# A minibinder against Anabaena CcbP, substitution by substitution

The target was CcbP, a calcium-binding protein from the cyanobacterium Anabaena.

Target sequence: MTRPDKDEEREERIHMEIIVDAYGPEEQATSWYTYLSDTLQFPFSARCAVRHTTSPLEPGEVVKVVAMAPDEVCEHDMLVSIQWNRRQFAVPLIQLEGLQVDEEARQAIEDWQYWVNRGYAL

Starting sequence of the 64-residue minibinder: MTRRERVKMYLDLALEKFYEGNVEEYKRYKALFLEEYYADPGISKNFSFMAMRARFKRAVRKAQ

Predicted starting complex, target first:
Amino acid sequence: MTRPDKDEEREERIHMEIIVDAYGPEEQATSWYTYLSDTLQFPFSARCAVRHTTSPLEPGEVVKVVAMAPDEVCEHDMLVSIQWNRRQFAVPLIQLEGLQVDEEARQAIEDWQYWVNRGYAL
Amino acid sequence: MTRRERVKMYLDLALEKFYEGNVEEYKRYKALFLEEYYADPGISKNFSFMAMRARFKRAVRKAQ
Repeated sequence: MTRPDKDEEREERIHMEIIVDAYGPEEQATSWYTYLSDTLQFPFSARCAVRHTTSPLEPGEVVKVVAMAPDEVCEHDMLVSIQWNRRQFAVPLIQLEGLQVDEEARQAIEDWQYWVNRGYAL
Repeated sequence: MTRRERVKMYLDLALEKFYEGNVEEYKRYKALFLEEYYADPGISKNFSFMAMRARFKRAVRKAQ
């Protein structure tokens, strides 16, 4: 796992806004879940940027993200529900880049990517 | 009334009193919520109840 350099602005935002009220990994997961759920404006378009073994998406594919996945499947990762051929299934948010999303949504997606890529596990 | 139902009721009441500006009743219902929430690991370790509490805490903080 390649860690990005520490980004003091993102560290401050994450710790002072996103997980400020969380004690331990379980509460950090619920804080991320509720923060993303409330900050991402569903539905939005996203592009698959990387392969992930638990997802059928290939890099370059564009999907419609319609919601956070149900909370019971997000205990250890932030998953989103995508619309695909009249079906919905969950994919890891980490593999997606938002397309034409507003600044707050873009920042939230990038902050989650930063958290995961730093190795701050859930 | 079950503990799960009391947890939800006390949290809703705490939020109601918070938005009304009734600090004393807010603190009372928050204390009742926390007592029931932590009395049962099936609640305090349940992701859905933890998320409910997380959303409550954020709402209060942002309104201040």

The site was a largely helical, acidic surface. Target Thr30, Ser31, Tyr33, Thr34 and Tyr35 lay along a helix between Glu26 and Glu27 on one side and Asp38 on the other, with Asp71 and a loop carrying Val20 and Asp21 nearby. The starting binder met this surface with its fourth helix, from Phe47 to Arg61.

All structures and binding outcomes here came from computation rather than experiment. Each candidate was made from, and compared with, the best design so far, called the incumbent; substitutions were always in the binder.

## 1. p.Val23Thr and p.Ala59Lys

The short version for p.Val23Thr with p.Ala59Lys was better predicted binding, and this candidate became the incumbent. Neither position, in helices 2 and 4 respectively, held a steady target contact before or after. Elsewhere, binder Lys57 and Arg58 gained hydrogen bonds to the target backbone at Val20 and Glu17, while binder Phe47 lost some packing. Any benefit was presumably indirect and could not be assigned to either substitution.

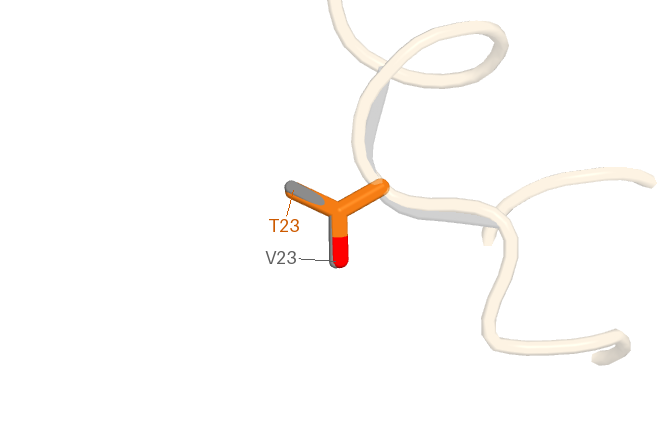
Close-up of p.Val23Thr, the old binder laid onto the new pose, with the old side chain gray and the new orange; target residues, blue in close-ups, are too distant to appear. Each close-up shows one of several predicted models, with close polar atoms joined by dashes; only those that persist from model to model count as bonds in the text.

## 2. p.Met52Pro

Carrying p.Met52Pro, the binder was predicted to be severely impaired relative to the incumbent. Binder Met52 had made no lasting contact, yet the candidate could not be placed reliably on the target. Proline lacks a backbone amide hydrogen and may have disturbed helix 4 in this particular sequence context.

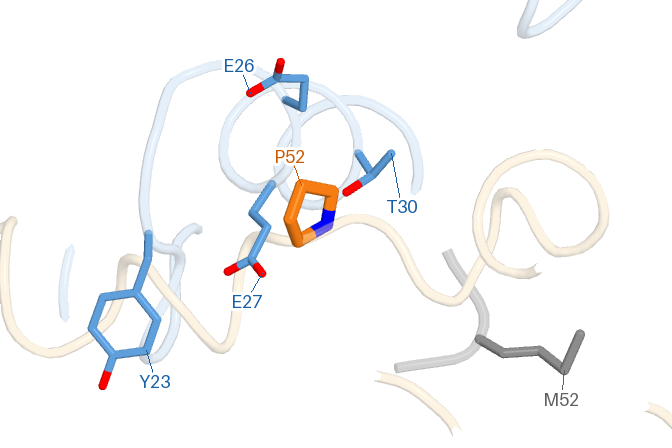
The p.Met52Pro variant laid onto the incumbent's pose, near target Tyr23, Glu26, Glu27 and Thr30.

## 3. p.Ala31Asp and p.Ala54Arg

If p.Ala31Asp and p.Ala54Arg were made, binding would be expected to suffer badly. No convincing complex emerged. Binder Ala31, in helix 2, had no steady target partner, whereas binder Ala54 grazed target Thr30, Ser31 and Thr34. Arginine may have been too bulky for that gap, although the aspartate could also have destabilized its own helix.

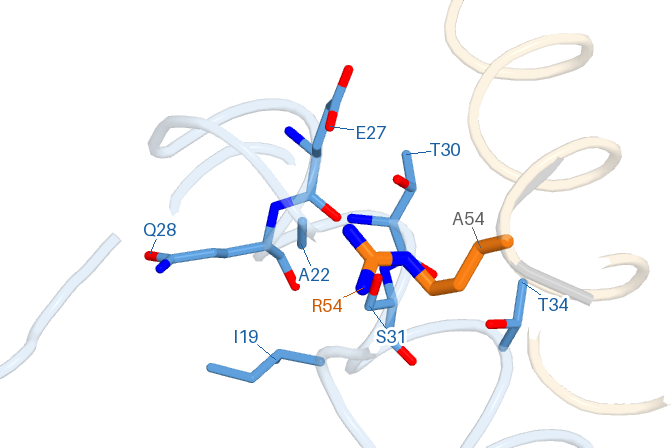
The p.Ala54Arg substitution overlaid on the incumbent's pose, facing target Thr30, Ser31 and Thr34.

## 4. p.Lys57Leu and p.Arg58Met

For p.Lys57Leu with p.Arg58Met, the computed result was a large loss of binding. Binder Lys57 had hydrogen-bonded to the backbone of target Val20 and Asp21; binder Arg58, to the backbone of target Glu17, Ile18 and Ser31 and to Thr34. Both replacements still lay against the target, but neither side chain could donate a hydrogen bond, suggesting that packing alone was insufficient here.

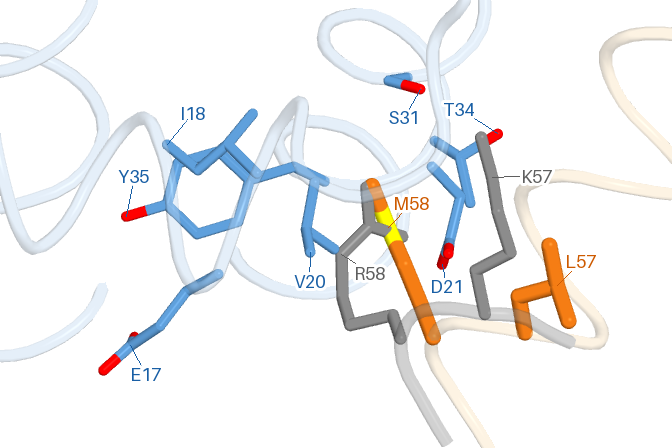
Both p.Arg58Met and p.Lys57Leu, with target Glu17, Ile18, Val20, Asp21, Ser31, Thr34 and Tyr35.

## 5. p.Lys57Gln, p.Arg58Val and p.Arg61Asn

With p.Lys57Gln, p.Arg58Val and p.Arg61Asn, the predicted strength of binding shrank sharply. Beyond the bonds made by binder Lys57 and Arg58, binder Arg61 had supplied a salt bridge to target Asp21 and a hydrogen bond to the backbone of target Met16. The candidate had no dependable binding mode, plausibly because shorter, neutral side chains offered neither the reach nor the charge.

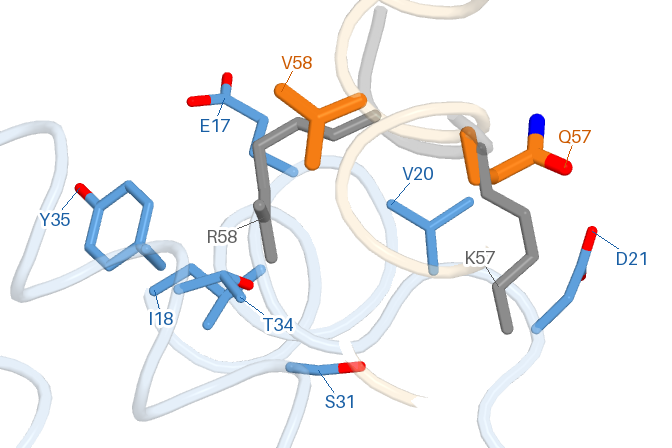
An overlay of p.Arg58Val and p.Lys57Gln on the incumbent's pose, near target Val20, Asp21, Ser31 and Thr34.

## 6. p.Met50Tyr, p.Arg55Leu and p.Lys57His

What p.Met50Tyr, p.Arg55Leu and p.Lys57His did to modelled binding was weaken it greatly. Binder Met50 had rested on target Glu26, Glu27 and Thr30, binder Arg55 had paired with target Asp38, and binder Lys57 had held the target loop. Afterwards the binder's placement was uncertain. Lost charge and added bulk were both possible causes.

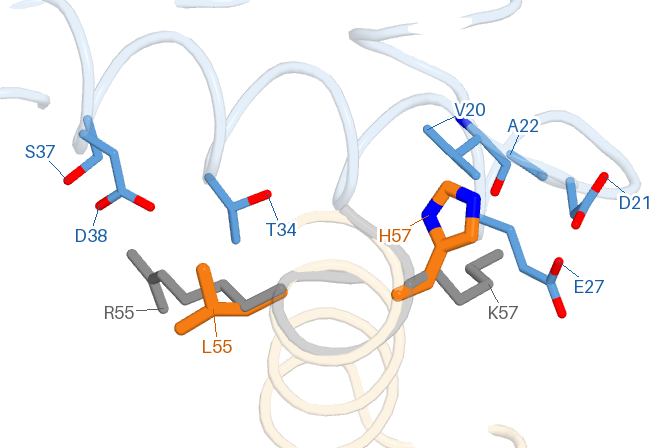
Here p.Lys57His and p.Arg55Leu are laid onto the incumbent's pose, beside target Val20, Asp21, Thr34 and Asp38.

## 7. p.Met50His

In short, p.Met50His gave far worse predicted binding. Flexible binder Met50 had lain across target Glu26, Glu27 and Thr30, but with histidine no trustworthy arrangement was found. A rigid, more polar ring probably followed that surface less well.

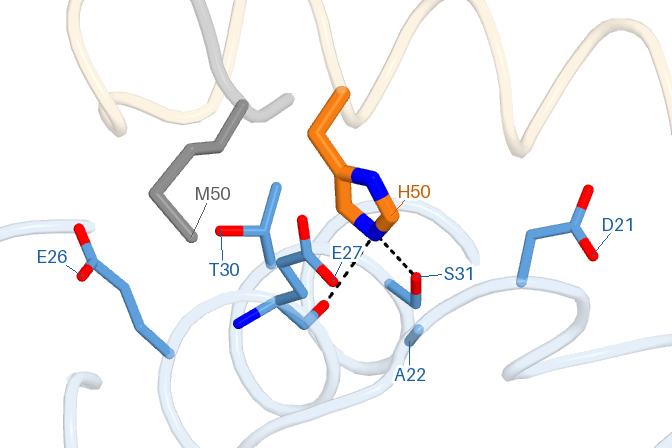
Close-up of p.Met50His with target Glu26, Glu27 and Thr30.

## 8. p.Arg55Ile

Bearing p.Arg55Ile, the binder fell far behind the incumbent in computed binding. Isoleucine preserved the packing against target Thr34 but lost the salt bridge to target Asp38. No other contact changed, pointing to that ion pair, perhaps compounded by the poor fit of a β-branched residue in a helix.

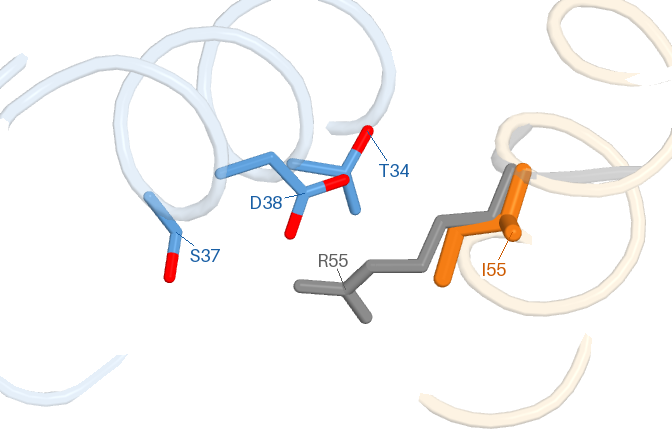
Close-up of p.Arg55Ile with target Thr34, Ser37 and Asp38.

## 9. p.Lys45Ser

Were p.Lys45Ser made, binding would be expected to weaken. Binder Lys45, in helix 3, had only brushed target Glu26, and serine made no steady contact. Binder Phe47 shifted its packing, binder Met50 left target Thr30, and binder Lys57 lost its bond to the target Val20 backbone. Even a loosely placed positive charge may have helped orient the binder.

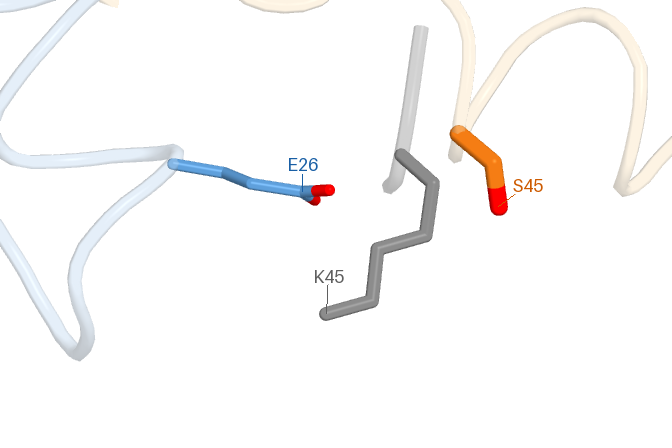
The p.Lys45Ser substitution beside target Glu26.

## 10. p.Lys57Phe and p.Arg58Tyr

The prediction for p.Lys57Phe with p.Arg58Tyr was a heavy loss of binding. The phenylalanine leaned on target Asp21, and the tyrosine lay against target Thr34 and Tyr35 and hydrogen-bonded to Asp38. However, both positions lost their bonds to the target backbone, and binder Arg55 lost its salt bridge. The new aromatic contacts apparently could not compensate.

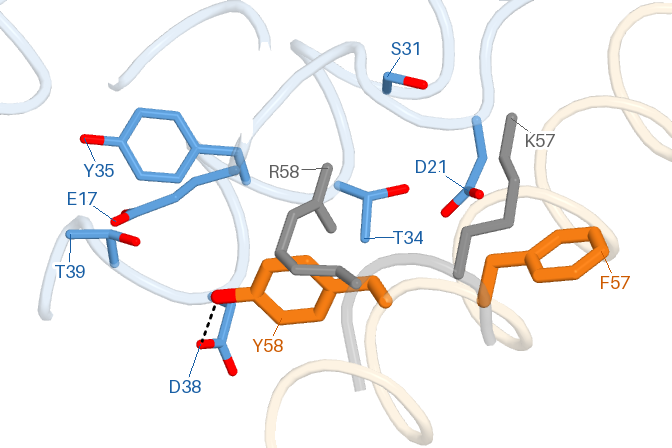
Both p.Arg58Tyr and p.Lys57Phe, with target Asp21, Thr34, Tyr35 and Asp38.

## 11. p.Arg55Asp

For p.Arg55Asp, modelled binding strength declined. Packing on target Thr34 survived, but the salt bridge to target Asp38 vanished, and contacts shifted at binder Phe47, Met50 and Lys57. As with isoleucine, losing the ion pair was a likely cause. The contacts did not explain why charge reversal cost less than isoleucine had.

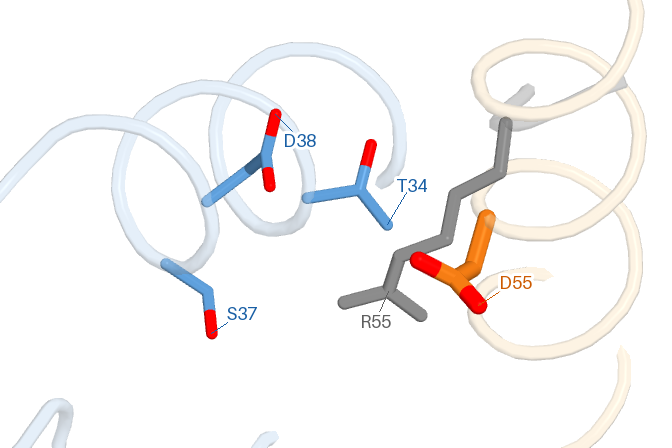
The p.Arg55Asp substitution with target Thr34, Ser37 and Asp38.

## 12. p.Arg58Ala

The effect of p.Arg58Ala was to weaken predicted binding drastically. Alanine could reproduce neither the arginine's hydrogen bonds to target Glu17, Ile18, Ser31 and Thr34 nor its reach to target Tyr35, and no well-defined complex remained. This candidate isolated binder Arg58, supporting its role as an anchor between neighbouring target helices.

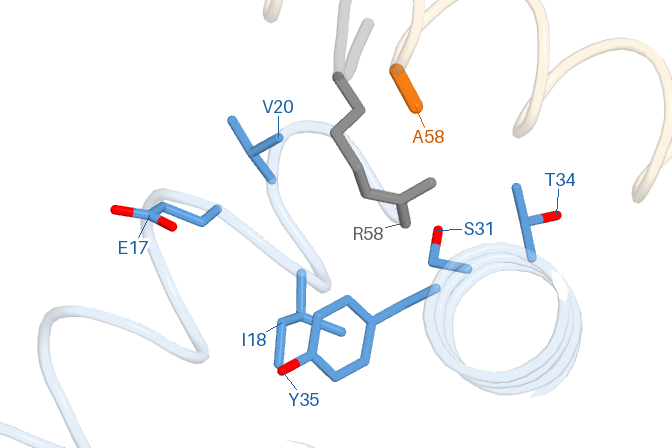
Close-up of p.Arg58Ala among target Glu17, Ile18, Val20, Ser31, Thr34 and Tyr35.

## 13. p.Met50His, p.Ala51Tyr and p.Arg55Gln

Put briefly, p.Met50His, p.Ala51Tyr and p.Arg55Gln meant much worse predicted binding. The candidate found no reliable seat, as had happened with the histidine alone. In addition, glutamine removed the charge facing target Asp38, and tyrosine may have crowded target Thr30 and Thr34, which binder Ala51 had only skimmed. Their separate costs were unknown.

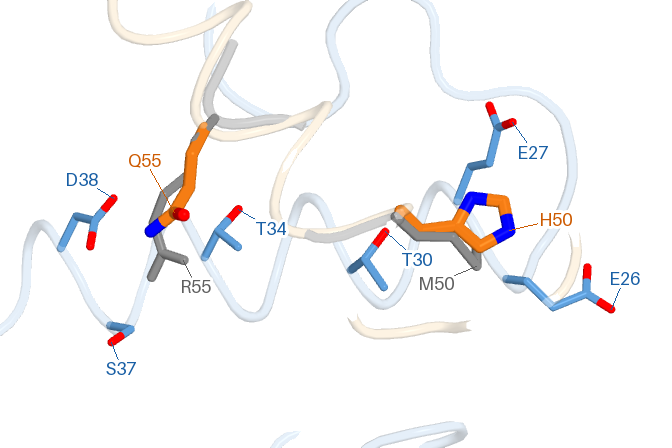
An overlay of p.Met50His and p.Arg55Gln on the incumbent's pose, with target Glu26, Glu27, Thr30, Thr34 and Asp38.

## 14. p.Ser48Glu

Carrying p.Ser48Glu, the binder improved in predicted binding and became the incumbent. Binder Ser48 had hydrogen-bonded to target Asp71 in the starting design but by now had no steady contact, and glutamate made none either. Binder Lys57 even lost its bond to the target Val20 backbone, so the contacts did not explain the gain. Glutamate may have stabilized the beginning of helix 4, where negative charge suits the helix dipole.

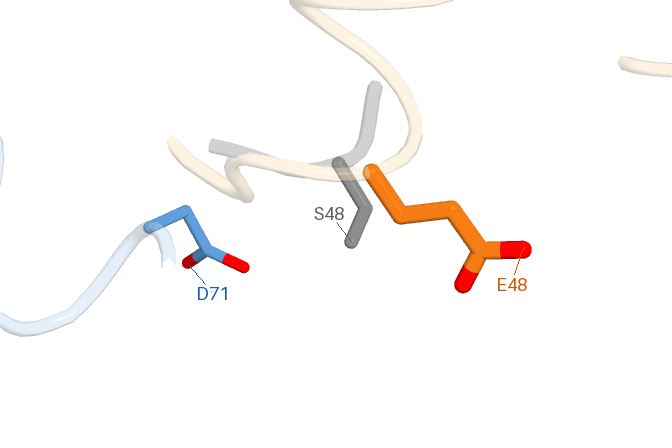
The p.Ser48Glu substitution near target Asp71.

## 15. p.Phe47Ala, p.Ala54Thr and p.Arg55Asp

If p.Phe47Ala, p.Ala54Thr and p.Arg55Asp were introduced, binding would, by prediction, be gravely compromised. The complex could not be modelled with confidence. The candidate lacked the ring that had covered target Thr30, Tyr33 and Asp71, added bulk near target Ser31, and reversed the charge opposite target Asp38. Only that reversal had been tested alone, so the blame could not be divided.

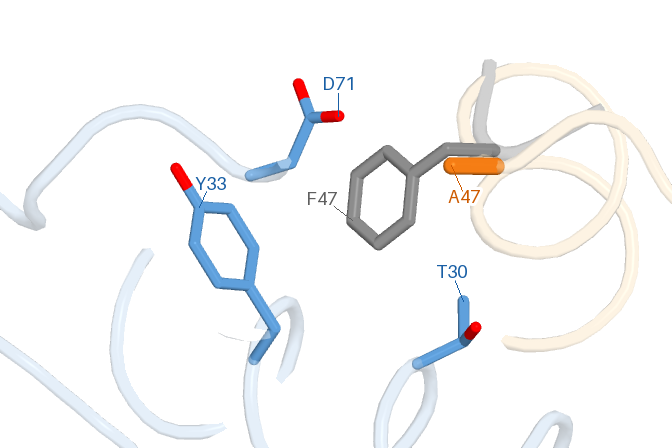
The p.Phe47Ala substitution laid onto the incumbent's pose, with target Thr30, Tyr33 and Asp71.

## 16. p.Arg61Pro

For p.Arg61Pro, computed binding showed a large loss against the incumbent. Binder Arg61 had packed against target Met16 and Val20, bonded to the Met16 backbone and paired with target Asp21. Proline kept none of this and may also have frayed the helix end. Binder Lys57 lost a salt bridge to target Glu27, and new contacts from binder Arg53 and Arg58 evidently fell short of compensating.

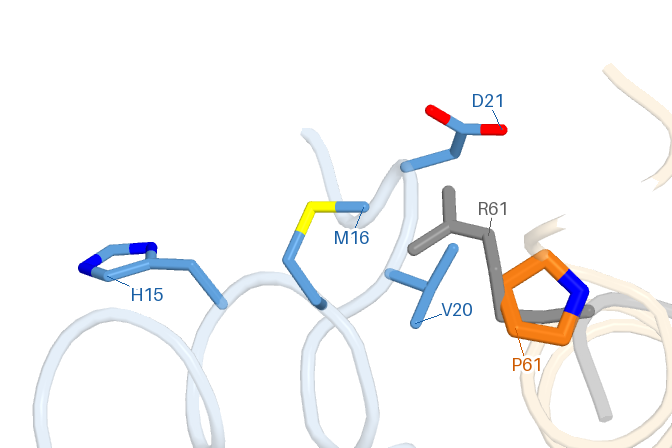
Close-up of p.Arg61Pro with target His15, Met16, Val20 and Asp21.

## 17. p.Ser44Asn, p.Met52Pro and p.Arg53Tyr

With p.Ser44Asn, p.Met52Pro and p.Arg53Tyr, predicted binding grew stronger, and all three were carried forward. None of the new residues touched the target steadily. Binder Arg53's salt bridge to target Glu27 disappeared, as did binder Arg58's bond to the target Ile18 backbone. Meanwhile, binder Tyr38, in helix 2, gained a hydrogen bond to target Glu27, and binder Lys45 and Ala54 settled against target Glu26 and Thr30, respectively.

The proline had been very damaging alone, so its effect seemed to depend on context. The accompanying substitutions, or the previously acquired binder Glu48, may have allowed the helices to resettle around it, but no single change could be credited.

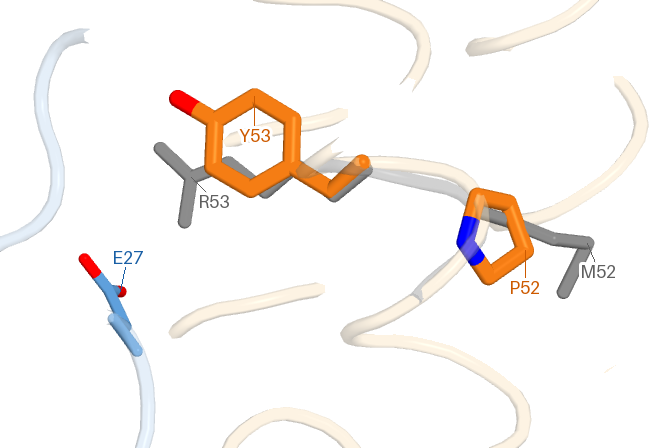
Both p.Arg53Tyr and p.Met52Pro, near target Glu27.

## 18. p.Phe47Arg, p.Arg58Phe and p.Arg61Trp

What p.Phe47Arg, p.Arg58Phe and p.Arg61Trp did to predicted binding was weaken it severely. No credible bound arrangement remained. Binder Arg58 and Arg61 had formed salt bridges with target Asp38 and Asp21, which aromatic rings could not replace, and arginine probably mimicked binder Phe47 poorly against target Thr30 and Tyr33. Any of these changes could have contributed.

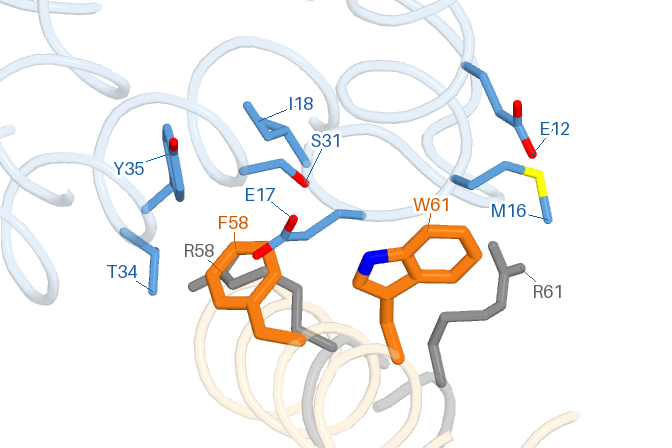
Both p.Arg58Phe and p.Arg61Trp, with target Met16, Glu17, Ile18, Ser31, Thr34 and Tyr35.

## The resulting design

Candidate 17 was the best overall, with a confidently modelled interface and far better predicted binding than the start. It carried p.Val23Thr, p.Ser44Asn, p.Ser48Glu, p.Met52Pro, p.Arg53Tyr and p.Ala59Lys.

Final sequence: MTRRERVKMYLDLALEKFYEGNTEEYKRYKALFLEEYYADPGINKNFEFMAPYARFKRKVRKAQ

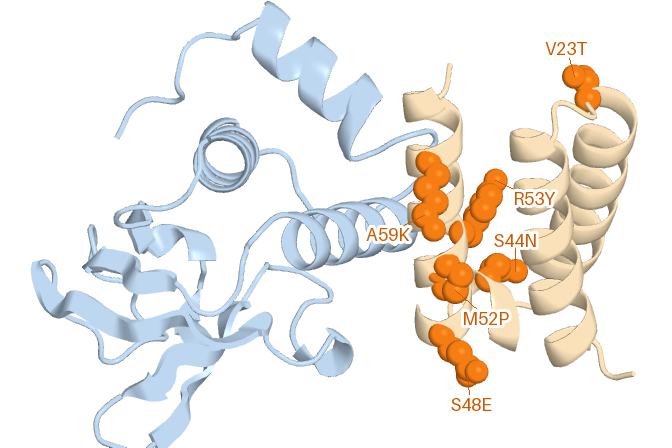
The whole final complex, with the target pale blue, the binder pale orange and the side chains that differ from the start as orange spheres.

## What CcbP wants from a binder

The predictions favored a helix presenting long, positively charged hydrogen-bond donors. Binder Arg58 reached the target Ser31 backbone, Thr34 and Asp38; binder Arg61 held target Met16, Val20 and Asp21; and binder Arg55 paired with target Asp38. Single substitutions supported each of these, as well as binder Lys45 opposite target Glu26. Binder Lys57 linked the target loop to Glu27, although it was never changed alone.

Around target Thr30, the models favored close nonpolar packing from the binder: flexible Met50 and, on the weaker evidence of combined substitutions, aromatic Phe47 and small residues at 51 and 54. Binder Tyr38 added a hydrogen bond to target Glu27.

The predictions argued against exchanging the basic anchors for hydrophobic, aromatic, short or acidic residues, and against histidine at 50 or proline at 61. Not every positive charge was needed, since binder Arg53 was replaced in an improved candidate, and proline at 52 was tolerated only in an altered context. Every predicted gain kept the anchors and introduced residues with no steady target contact of their own.